The target is dihydroorotase from Flavobacteriaceae, and the sequence shown may be only one of its domains. The binder is an antibody Fv, with each chain numbered sequentially from its first residue.

Target sequence: MIKYLIIFLFSVSFLNAQTYTSETSVEVRVGDLFEIGKPKAKAYKHIDFPKANFIIKKGGIANYKNTEGELVVVTAIKEKKNGVTQVYIRRNDGGRFFGSHTVVKADVNQALSAGELRVL
Starting antibody, the first parent sequence: VH: EVQLVQSGAEVKKPGASVKVSCKASGFTFTDAAFHWVRQRPGQGLEWIGWILAENGNTMFDPKFQGKARITVDASISTAYLELSRLRSDDTAVYYCSRRYNDYWGQGTLVTVSS VL: AVVMTQTPLSLPVTLGQPASISCKSSQSLQTSYGKNLLNWFQQRPGQSPKRLIYLASKRASGVPDRFSGSGSGTDFTLKISRVEAEDLGVYYCWQDIRMRLTFGQGTKLEIK

In silico complex, binder last:
């Protein structure tokens, strides 16, 4: 159980100064489903929802709490230069976030760790 | 009105290939994903795979990996299924469906016989 | 892979009487927020499939209220309160957990 995590941490200097966190990383594929959860803070930090003024300009309603429980699907995956895995997500029902935005980005592992995305 | 209109029936010999088209209308093509599903005579439904029209990304049932190819042409709002190395047990009706499974094409009969 | 098992595979009915079809999945289809990702489809003879029920219990647009879905987790039921002639055909349960579709074997609804 923890034995492999300890071995991984002890090999940091051998395998580069790689820090393997105690958090479980999820291997993500296009087509994977998640649910939007609750943010730990007042706002989502790891899901890049558009700012309210952009939502309103597109005729949308900026109600971020209403996103909680929405099923989303990964449509693309991009690794950032800092090693963060970024996903592009759409509503699984084909609708628009807030009635205005088809796709949003999320830092998937950070969002999962913070409870902003949840596995099914 | 949403419509998915498929190409006509095909008769092929074993070893040949076939390409079935599915033309979409009544919605923004690039907002959608499309499933391909087949139904062999007297049998239930089999999922082949899907494609995201936005970027062409696909996923296949392992049974069809390497046999099926799914593509889109957004300029004409059309999705395609190509099957290679056809065998007689590939005889089936092939359906396209919009991912949310709320609209289906009329089906395309592909008959494979020597 | 998620295996979908329907019972019965053939269901003889009398018009005007109720019908009930069971679907069991090998894994829970319930999400952490309580949604059940299970669909029911109808295929009339010679026609494309048509969605009847989604999210286990919600009727699709234009579906008569004699059709109802129930169940949660791994056990699901489709009911037709009073079978009509146009209801004859094959019924499939269907799930899409990672957009990978798996189907039940189908249940043929036919006149006794």
């Amino acid at each position: 159980m923890i034995k492999y995590l300890i071995i991984f941490l002890f090999s940091v200097s051998f395998l580069n100064a790689q820090t393997y966190t105690s958090e479980t990383s999820v291997e993500v594929r296009v087509g994977d489903l998640f649910e939007i959860g609750k943010p730990k803070a007042k706002a989502y930090k790891h899901i890049d929802f558009p700012k309210a003024n952009f939502i309103i300009k597109k005729g949308g309603i900026a109600n971020y709490k209403n996103t909680e429980g929405e099923l989303v699907v990964v449509t693309a995956i991009k690794e950032k230069k800092n090693g963060v895995t970024q996903v592009y997500i759409r509503r699984n029902d084909g609708g628009r976030f807030f009635g205005s935005h088809t796709v949003v980005k999320a830092d998937v592992n950070q969002a999962l760790s913070a409870g902003e995305l949840r596995v099914l | 009105e949403v419509q998915l209109v498929q190409s006509g029936a095909e008769v092929k010999k074993p070893g040949a290939s076939v390409k079935v088209s599915c033309k979409a209308s009544g919605f923004t093509f690039t907002d959608a994903a499309f499933h391909w599903v087949r139904q062999r005579p007297g049998q239930g439904l089999e999922w082949i795979g899907w494609i995201l029209a936005e970027n062409g990304n696909t996923m296949f049932d392992p049974k069809f990996q390497g046999k099926a190819r799914i593509t889109v042409d957004a300029s004409i709002s059309t999705a395609y299924l190509e099957l290679s190395r056809l065998r007689s047990d590939d005889t089936a009706v092939y359906y396209c469906s919009r991912r949310y499974n709320d609209y289906w094409g009329q089906g395309t009969l592909v008959t494979v016989s020597s | 892979a998620v295996v979908m098992t329907q019972t019965p595979l053939s269901l003889p009915v009398t018009l005007g009487q109720p019908a009930s079809i069971s679907c069991k999945s090998s894994q829970s289809l319930q999400t952490s927020y309580g949604k059940n990702l299970l669909n029911w489809f109808q295929q009339r003879p010679g026609q494309s499939p048509k969605r009847l029920i989604y999210l286990a219990s919600k009727r699709a647009s234009g579906v008569p209220d004699r059709f109802s879905g129930s169940g949660s987790g791994t056990d699901f039921t489709l009911k037709i309160s009073r079978v009509e002639a146009e209801d004859l055909g094959v019924y499939y349960c269907w799930q899409d957990i990672r957009m990978r579709l798996t189907f039940g074997q189908g249940t043929k609804l036919e006149i006794k």

No binding was measured for anything below; every structure and every effect is a computed prediction.

The first round made two light-chain swaps, S to T at position 32 and K to P at position 35. S32 hydrogen-bonded to the target's E35 and R118, and K35's side chain to the backbone of G69. It was through this pair that the antibody was modified, and its predicted affinity for the target fell. The model could not place the new residues reliably. Proline is nonpolar and cannot replace lysine's hydrogen bond, which may explain part of the loss. The parent sequence stayed.

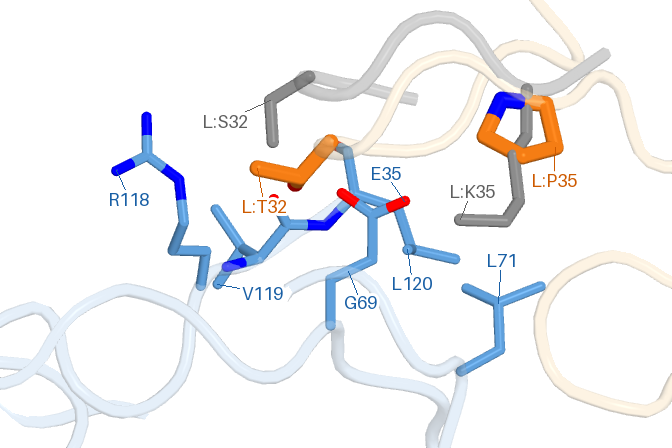
Light-chain S32T and K35P laid onto the earlier pose, near target E35, G69 and R118; old side chains gray, new ones orange, target residues blue. These views use one predicted model apiece and draw its polar contacts as dashes; a bond that most other predictions lack is treated as absent in the text.

The next round combined heavy-chain T to G at position 30, heavy-chain E to Y at position 54 and light-chain Y to N at position 33. T30 only grazed R90, while E54 formed a salt bridge with it. Y33 lay against E35, E68, G69 and R118, hydrogen-bonding to E35 through its backbone and to E68. The thing to know about this trio is that it was predicted to weaken the interaction with the target. No trustworthy new contacts emerged, but uncharged tyrosine cannot keep E54's salt bridge, a plausible cost. The parent sequence was unchanged.

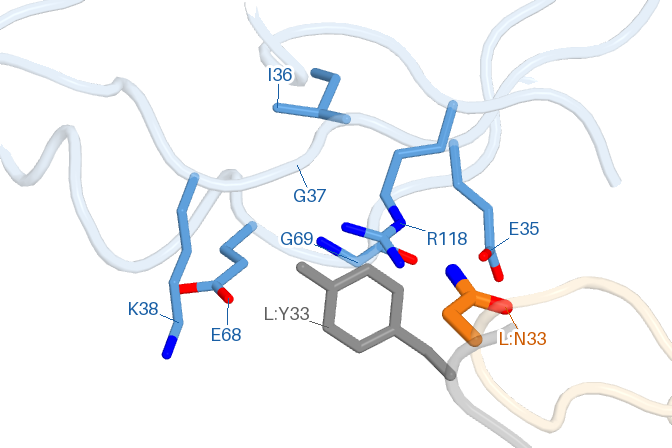
Light-chain Y33N laid onto the earlier pose, near target E35, E68, G69 and R118.

Three swaps followed: heavy-chain Y to N at position 100, and light-chain T to V at position 31 and L to I at position 37. Y100 packed against N92, D93 and G94 and hydrogen-bonded to G94's backbone. T31 hydrogen-bonded to E35 and touched L71 and L120; L37 also met L71. The triple variant bound the target worse, probably. Its contacts could not be read with confidence. Valine cannot make threonine's side-chain hydrogen bond to E35, which may have contributed. None of the three was kept.

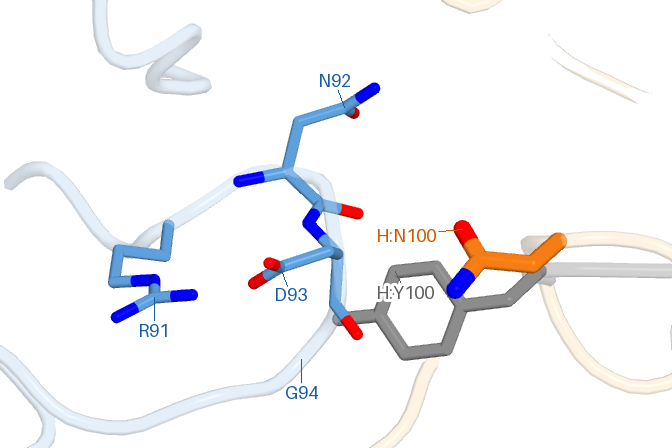
Heavy-chain Y100N laid onto the earlier pose, near target N92, D93 and G94.

Next came two light-chain swaps, T to A at position 31 and R to E at position 98. T31 had the E35, L71 and L120 contacts just described. R98 formed a salt bridge with D32, though it also sat near the like-charged R29. The likely effect of the pair was that predicted binding got weaker. The new interface was not resolved, but glutamate would put a negative charge near D32 in place of a positive one, a likely penalty. The parent sequence carried on.

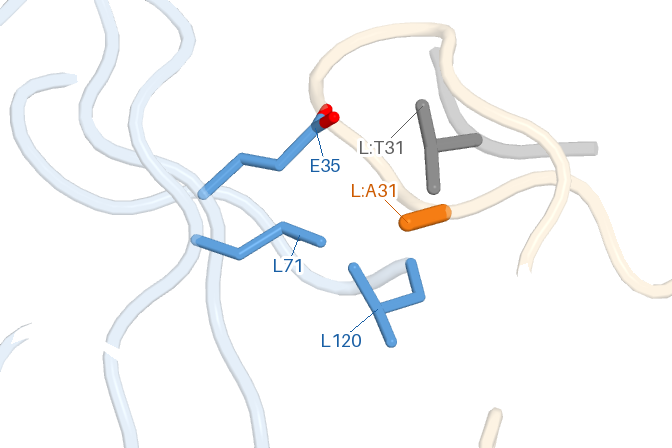
Light-chain T31A laid onto the earlier pose, near target E35, L71 and L120.

This round put glycine in two places, for Y at heavy-chain position 100 and for Y at light-chain position 33. The first tyrosine covered N92, D93 and G94; the second covered E35, E68, G69 and R118. With both swaps made, predicted affinity fell. The modelled pose was too uncertain to list contacts. Glycine has no side chain to fill either space, so lost packing is the natural suspicion, without showing which position mattered more. Both tyrosines stayed.

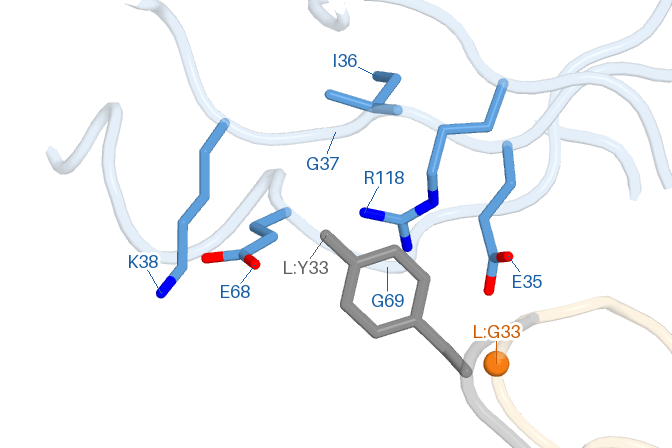
Light-chain Y33G, near target E35, E68, G69 and R118.

Three light-chain swaps were then combined: T to K at position 31, Y to S at position 33 and I to V at position 97. T31 and Y33 held the contacts already described, and I97 made only slight contact with L33. Together, the swaps were predicted to weaken the interaction with the target. Again, the replacements could not be placed dependably. Serine is much smaller than tyrosine and probably left part of the E68 and G69 surface uncovered. The parent sequence stood.

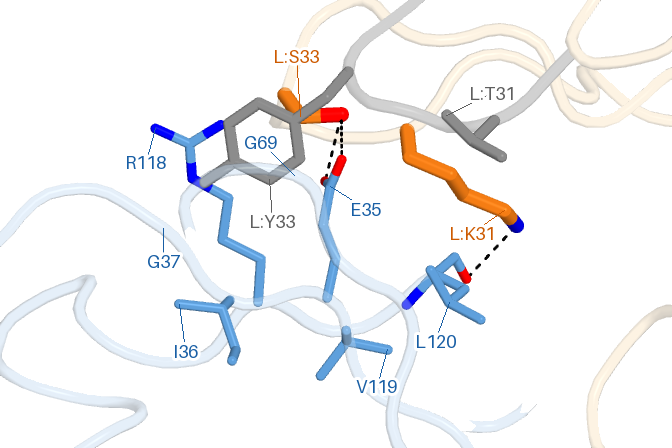
Light-chain Y33S and T31K, near target E35, G69, R118 and L120.

Two heavy-chain swaps came next, L to F at position 52 and Y to Q at position 100. L52 packed on T75 alone, while Y100 had its contacts with N92, D93 and G94. This variant bound the target far better, probably. F52 now reached V30, V73 and T75, and Q100 packed on D93 and hydrogen-bonded to its backbone. The larger aromatic ring probably covers more of the nonpolar surface, though the two swaps were not separated. Both entered the parent sequence.

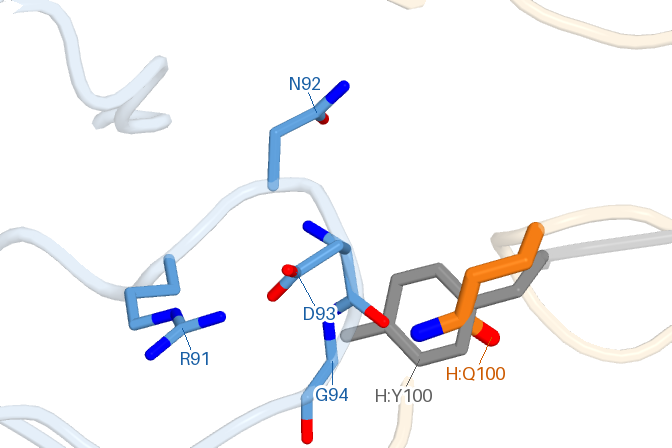
Heavy-chain Y100Q, near target N92, D93 and G94.

On that new parent, three light-chain swaps were made: T to L at position 31, Y to I at position 33 and I to V at position 97. T31 touched E35 and L120, Y33 now also touched G37, and I97 packed on L120. The likely effect was that predicted binding got much weaker. No dependable contacts replaced the old ones. Isoleucine lacks tyrosine's broad ring, a possible cause at position 33. All three were dropped.

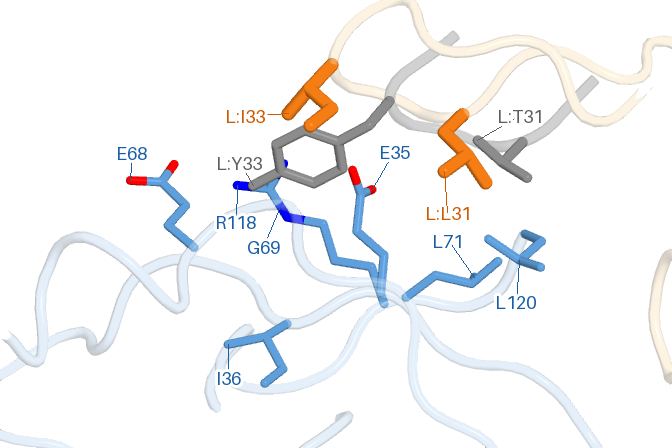
Light-chain Y33I and T31L, near target E35, E68, G69 and L120.

Serine then replaced two heavy-chain residues, D at position 31 and F at position 52. D31 hydrogen-bonded to R90 through its backbone and formed a salt bridge with R96; F52 packed on V30, V73 and T75. Through these two swaps, predicted affinity fell sharply. The model gave no firm new interface. Serine has neither aspartate's charge nor phenylalanine's bulk, so both contacts were probably compromised. D31 and F52 remained.

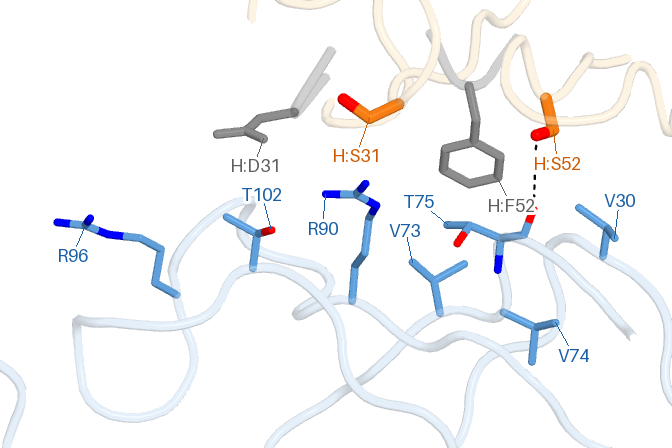
Heavy-chain F52S and D31S, near target V30, V73, T75, R90 and R96.

The light chain next took S to T at position 32, Y to H at position 33 and L to D at position 37. S32 bonded with E35, R118 and the backbone of V119, Y33 spanned E35 to R118, and L37 packed on L71. The thing to know about this trio is that it was predicted to weaken the interaction greatly. Its pose could not be trusted. A charged aspartate is a poor partner for nonpolar L71, one likely contributor. The parent sequence was retained.

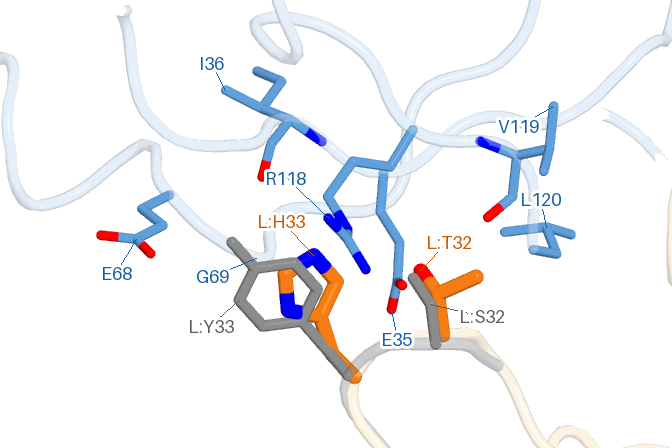
Light-chain Y33H and S32T laid onto the earlier pose, near target E35, E68, G69, R118 and V119.

Another light-chain pair followed, Y to L at position 33 and R to H at position 98. Y33 kept its broad contacts, but R98 now only brushed G31. The double variant bound the target far worse, probably. The new contacts stayed unclear. Leucine is nonpolar and lacks an aromatic ring, so it probably covers this patch poorly. Neither swap was adopted.

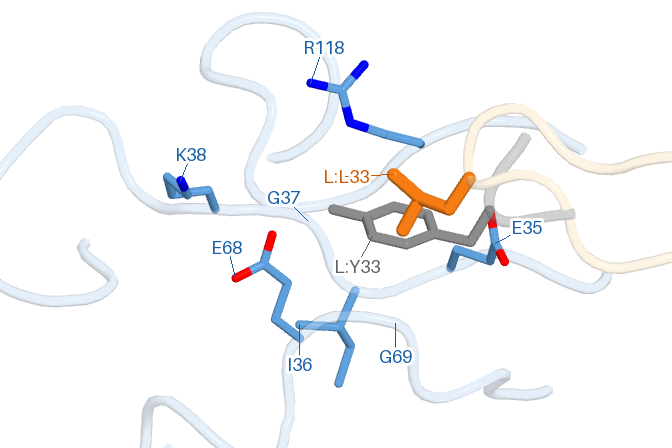
Light-chain Y33L, near target E35, E68, G69 and R118.

Two neighboring heavy-chain swaps were tested together, R to N at position 99 and Q to L at position 100. R99 made light contact with V73 and N92; Q100 packed on D93 and hydrogen-bonded to its backbone. The likely effect was that predicted binding got much weaker. N99 only skimmed G94, L100 found no lasting contact, and the whole pose shifted. Heavy-chain E54 lost its salt bridge with R90, and light-chain Y33 its hydrogen bond to E68. Nonpolar leucine cannot replace glutamine's hydrogen bond, a probable factor. Both swaps were discarded.

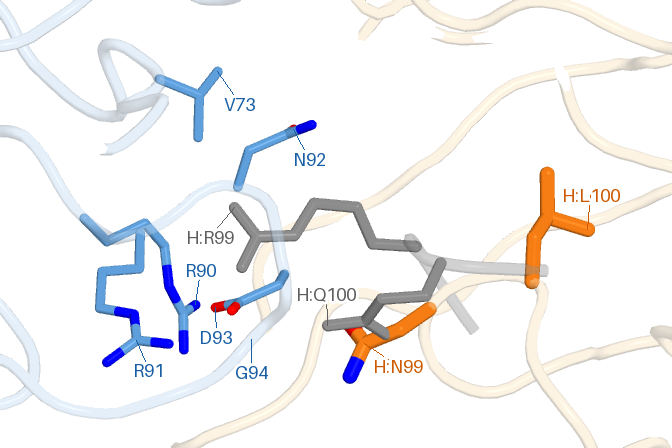
Heavy-chain R99N and Q100L, near target V73, R90, N92, D93 and G94.

Then came light-chain S to W at position 32 and M to P at position 99. S32 had its bonds with E35, R118 and V119, while M99 scarcely met G31. With these swaps, predicted affinity rose. W32 kept the backbone hydrogen bond to E35 and packed on R118, where Y33 no longer did; P99 packed on G31. Tryptophan's large aromatic surface probably suits the arginine side chain, though P99 may share the credit. Both joined the parent sequence.

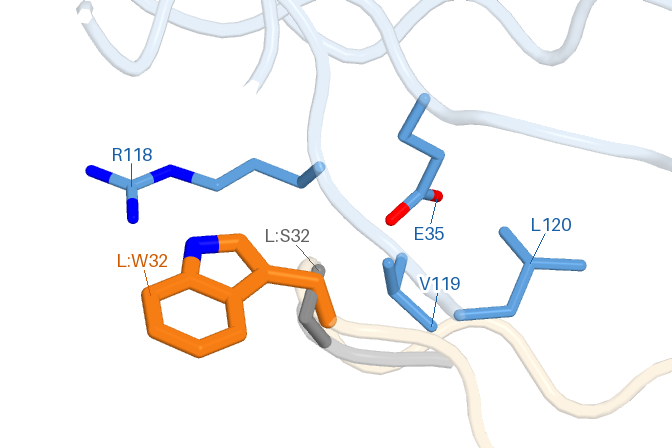
Light-chain S32W, near target E35, R118, V119 and L120.

Heavy-chain D to S at position 31 returned, now with light-chain D to N at position 96. D31 still held R90 and R96, whereas D96 made only faint contact with L33. This pair was predicted to weaken the interaction with the target greatly. No settled pose emerged. Losing the negative charge opposite R96 is the likelier cause, given D96's small role. The parent sequence kept both aspartates.

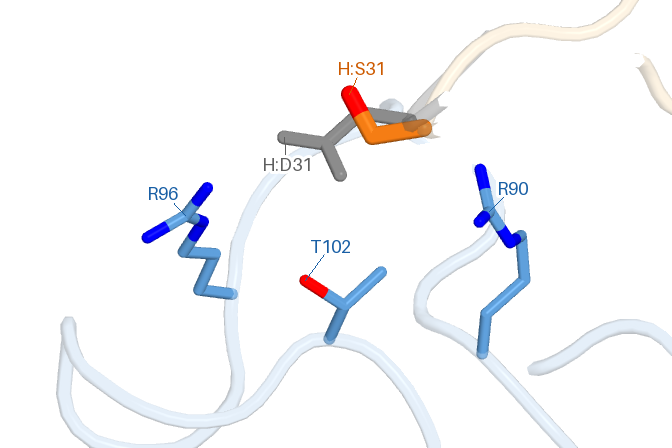
Heavy-chain D31S laid onto the earlier pose, near target R90, R96 and T102.

The following round paired heavy-chain A to K at position 32 with light-chain Y to F at position 33. A32 had no lasting contact; Y33 packed on E35, G37, E68 and G69 and hydrogen-bonded to E68. The variant bound the target about equally, probably. K32 barely met G94, while F33 kept its backbone bond to E35 and packing on E35 and G69. Phenylalanine retains the ring but not the hydroxyl, so the ring may matter more, unless K32 masked a loss. Neither swap was carried forward.

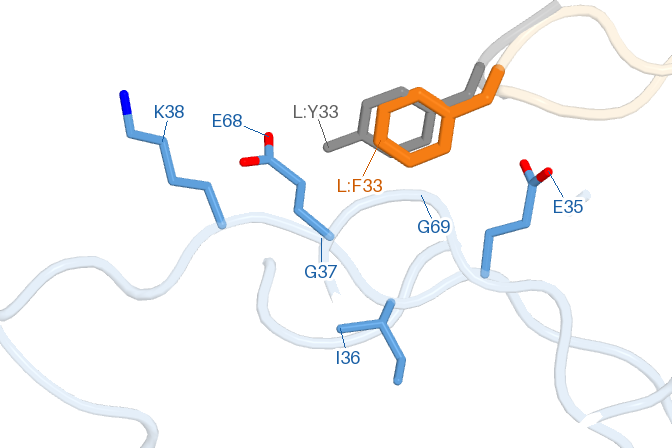
Light-chain Y33F, near target E35, G37, E68 and G69.

Three more swaps were combined: heavy-chain T to Y at position 30, heavy-chain R to N at position 99 and light-chain R to P at position 100. T30 grazed R90, R99 hydrogen-bonded to N92, and light-chain R100 had no steady contact. The likely effect was that predicted binding got stronger. Y30 packed on T102, and N99 hydrogen-bonded to R90 and packed on D93; P100 still touched nothing steadily. Removing a positive charge near R90 may have helped, but the swaps were not separated. All three were accepted.

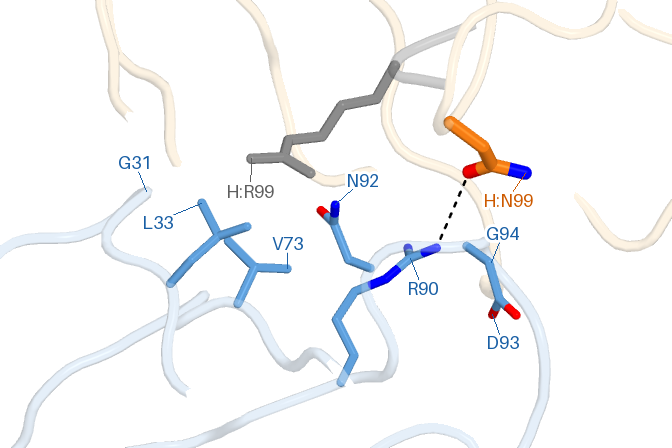
Heavy-chain R99N, near target R90, N92, D93 and G94.

That variant was the best overall, predicted to bind far better than the starting antibody. It carries heavy-chain T30Y, L52F, R99N and Y100Q, and light-chain S32W, M99P and R100P.

Final antibody: VH: EVQLVQSGAEVKKPGASVKVSCKASGFTFYDAAFHWVRQRPGQGLEWIGWIFAENGNTMFDPKFQGKARITVDASISTAYLELSRLRSDDTAVYYCSRNQNDYWGQGTLVTVSS VL: AVVMTQTPLSLPVTLGQPASISCKSSQSLQTWYGKNLLNWFQQRPGQSPKRLIYLASKRASGVPDRFSGSGSGTDFTLKISRVEAEDLGVYYCWQDIRPPLTFGQGTKLEIK

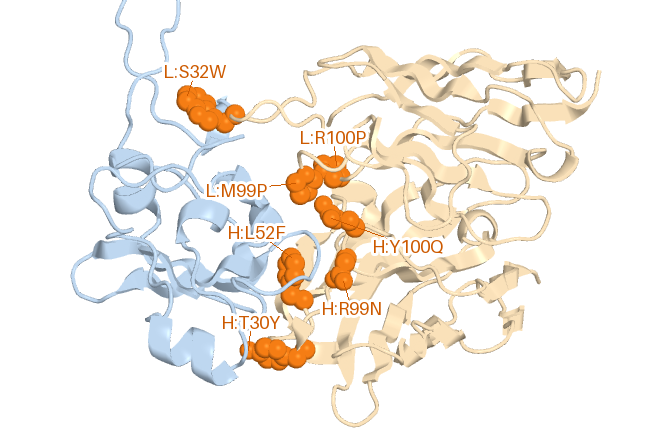
The whole final complex, target pale blue and binder pale orange, with side chains that differ from the start as orange spheres.

For this target, the predictions favor an acidic heavy-chain residue at position 31, facing R90 and R96; both serine variants fell far behind, each alongside another swap. Position 52 appears to want a large aromatic side chain against V30, V73 and T75. Heavy-chain E54 is worth keeping near R90 and T75, as are N55 and N57, which hydrogen-bond to T75's backbone but were never varied. At position 100, glutamine did best in combination, while asparagine, glycine and leucine all appeared in losing sets. N99 looks useful beside Q100, but not beside L100.

On the light chain, the predictions favor a tyrosine or perhaps phenylalanine at position 33, over E35 and G69; smaller, nonpolar non-aromatic and histidine replacements all came in losing sets. Threonine at position 31 outlasted alanine, valine, leucine and lysine, and tryptophan at position 32 looks promising against R118. K35 is best left to pair with E35 and G69, and L37 should stay nonpolar against L71. Above all, avoid stripping charge from heavy-chain position 31 or the broad ring from light-chain position 33, remembering that most swaps were tested in company and their separate effects remain uncertain.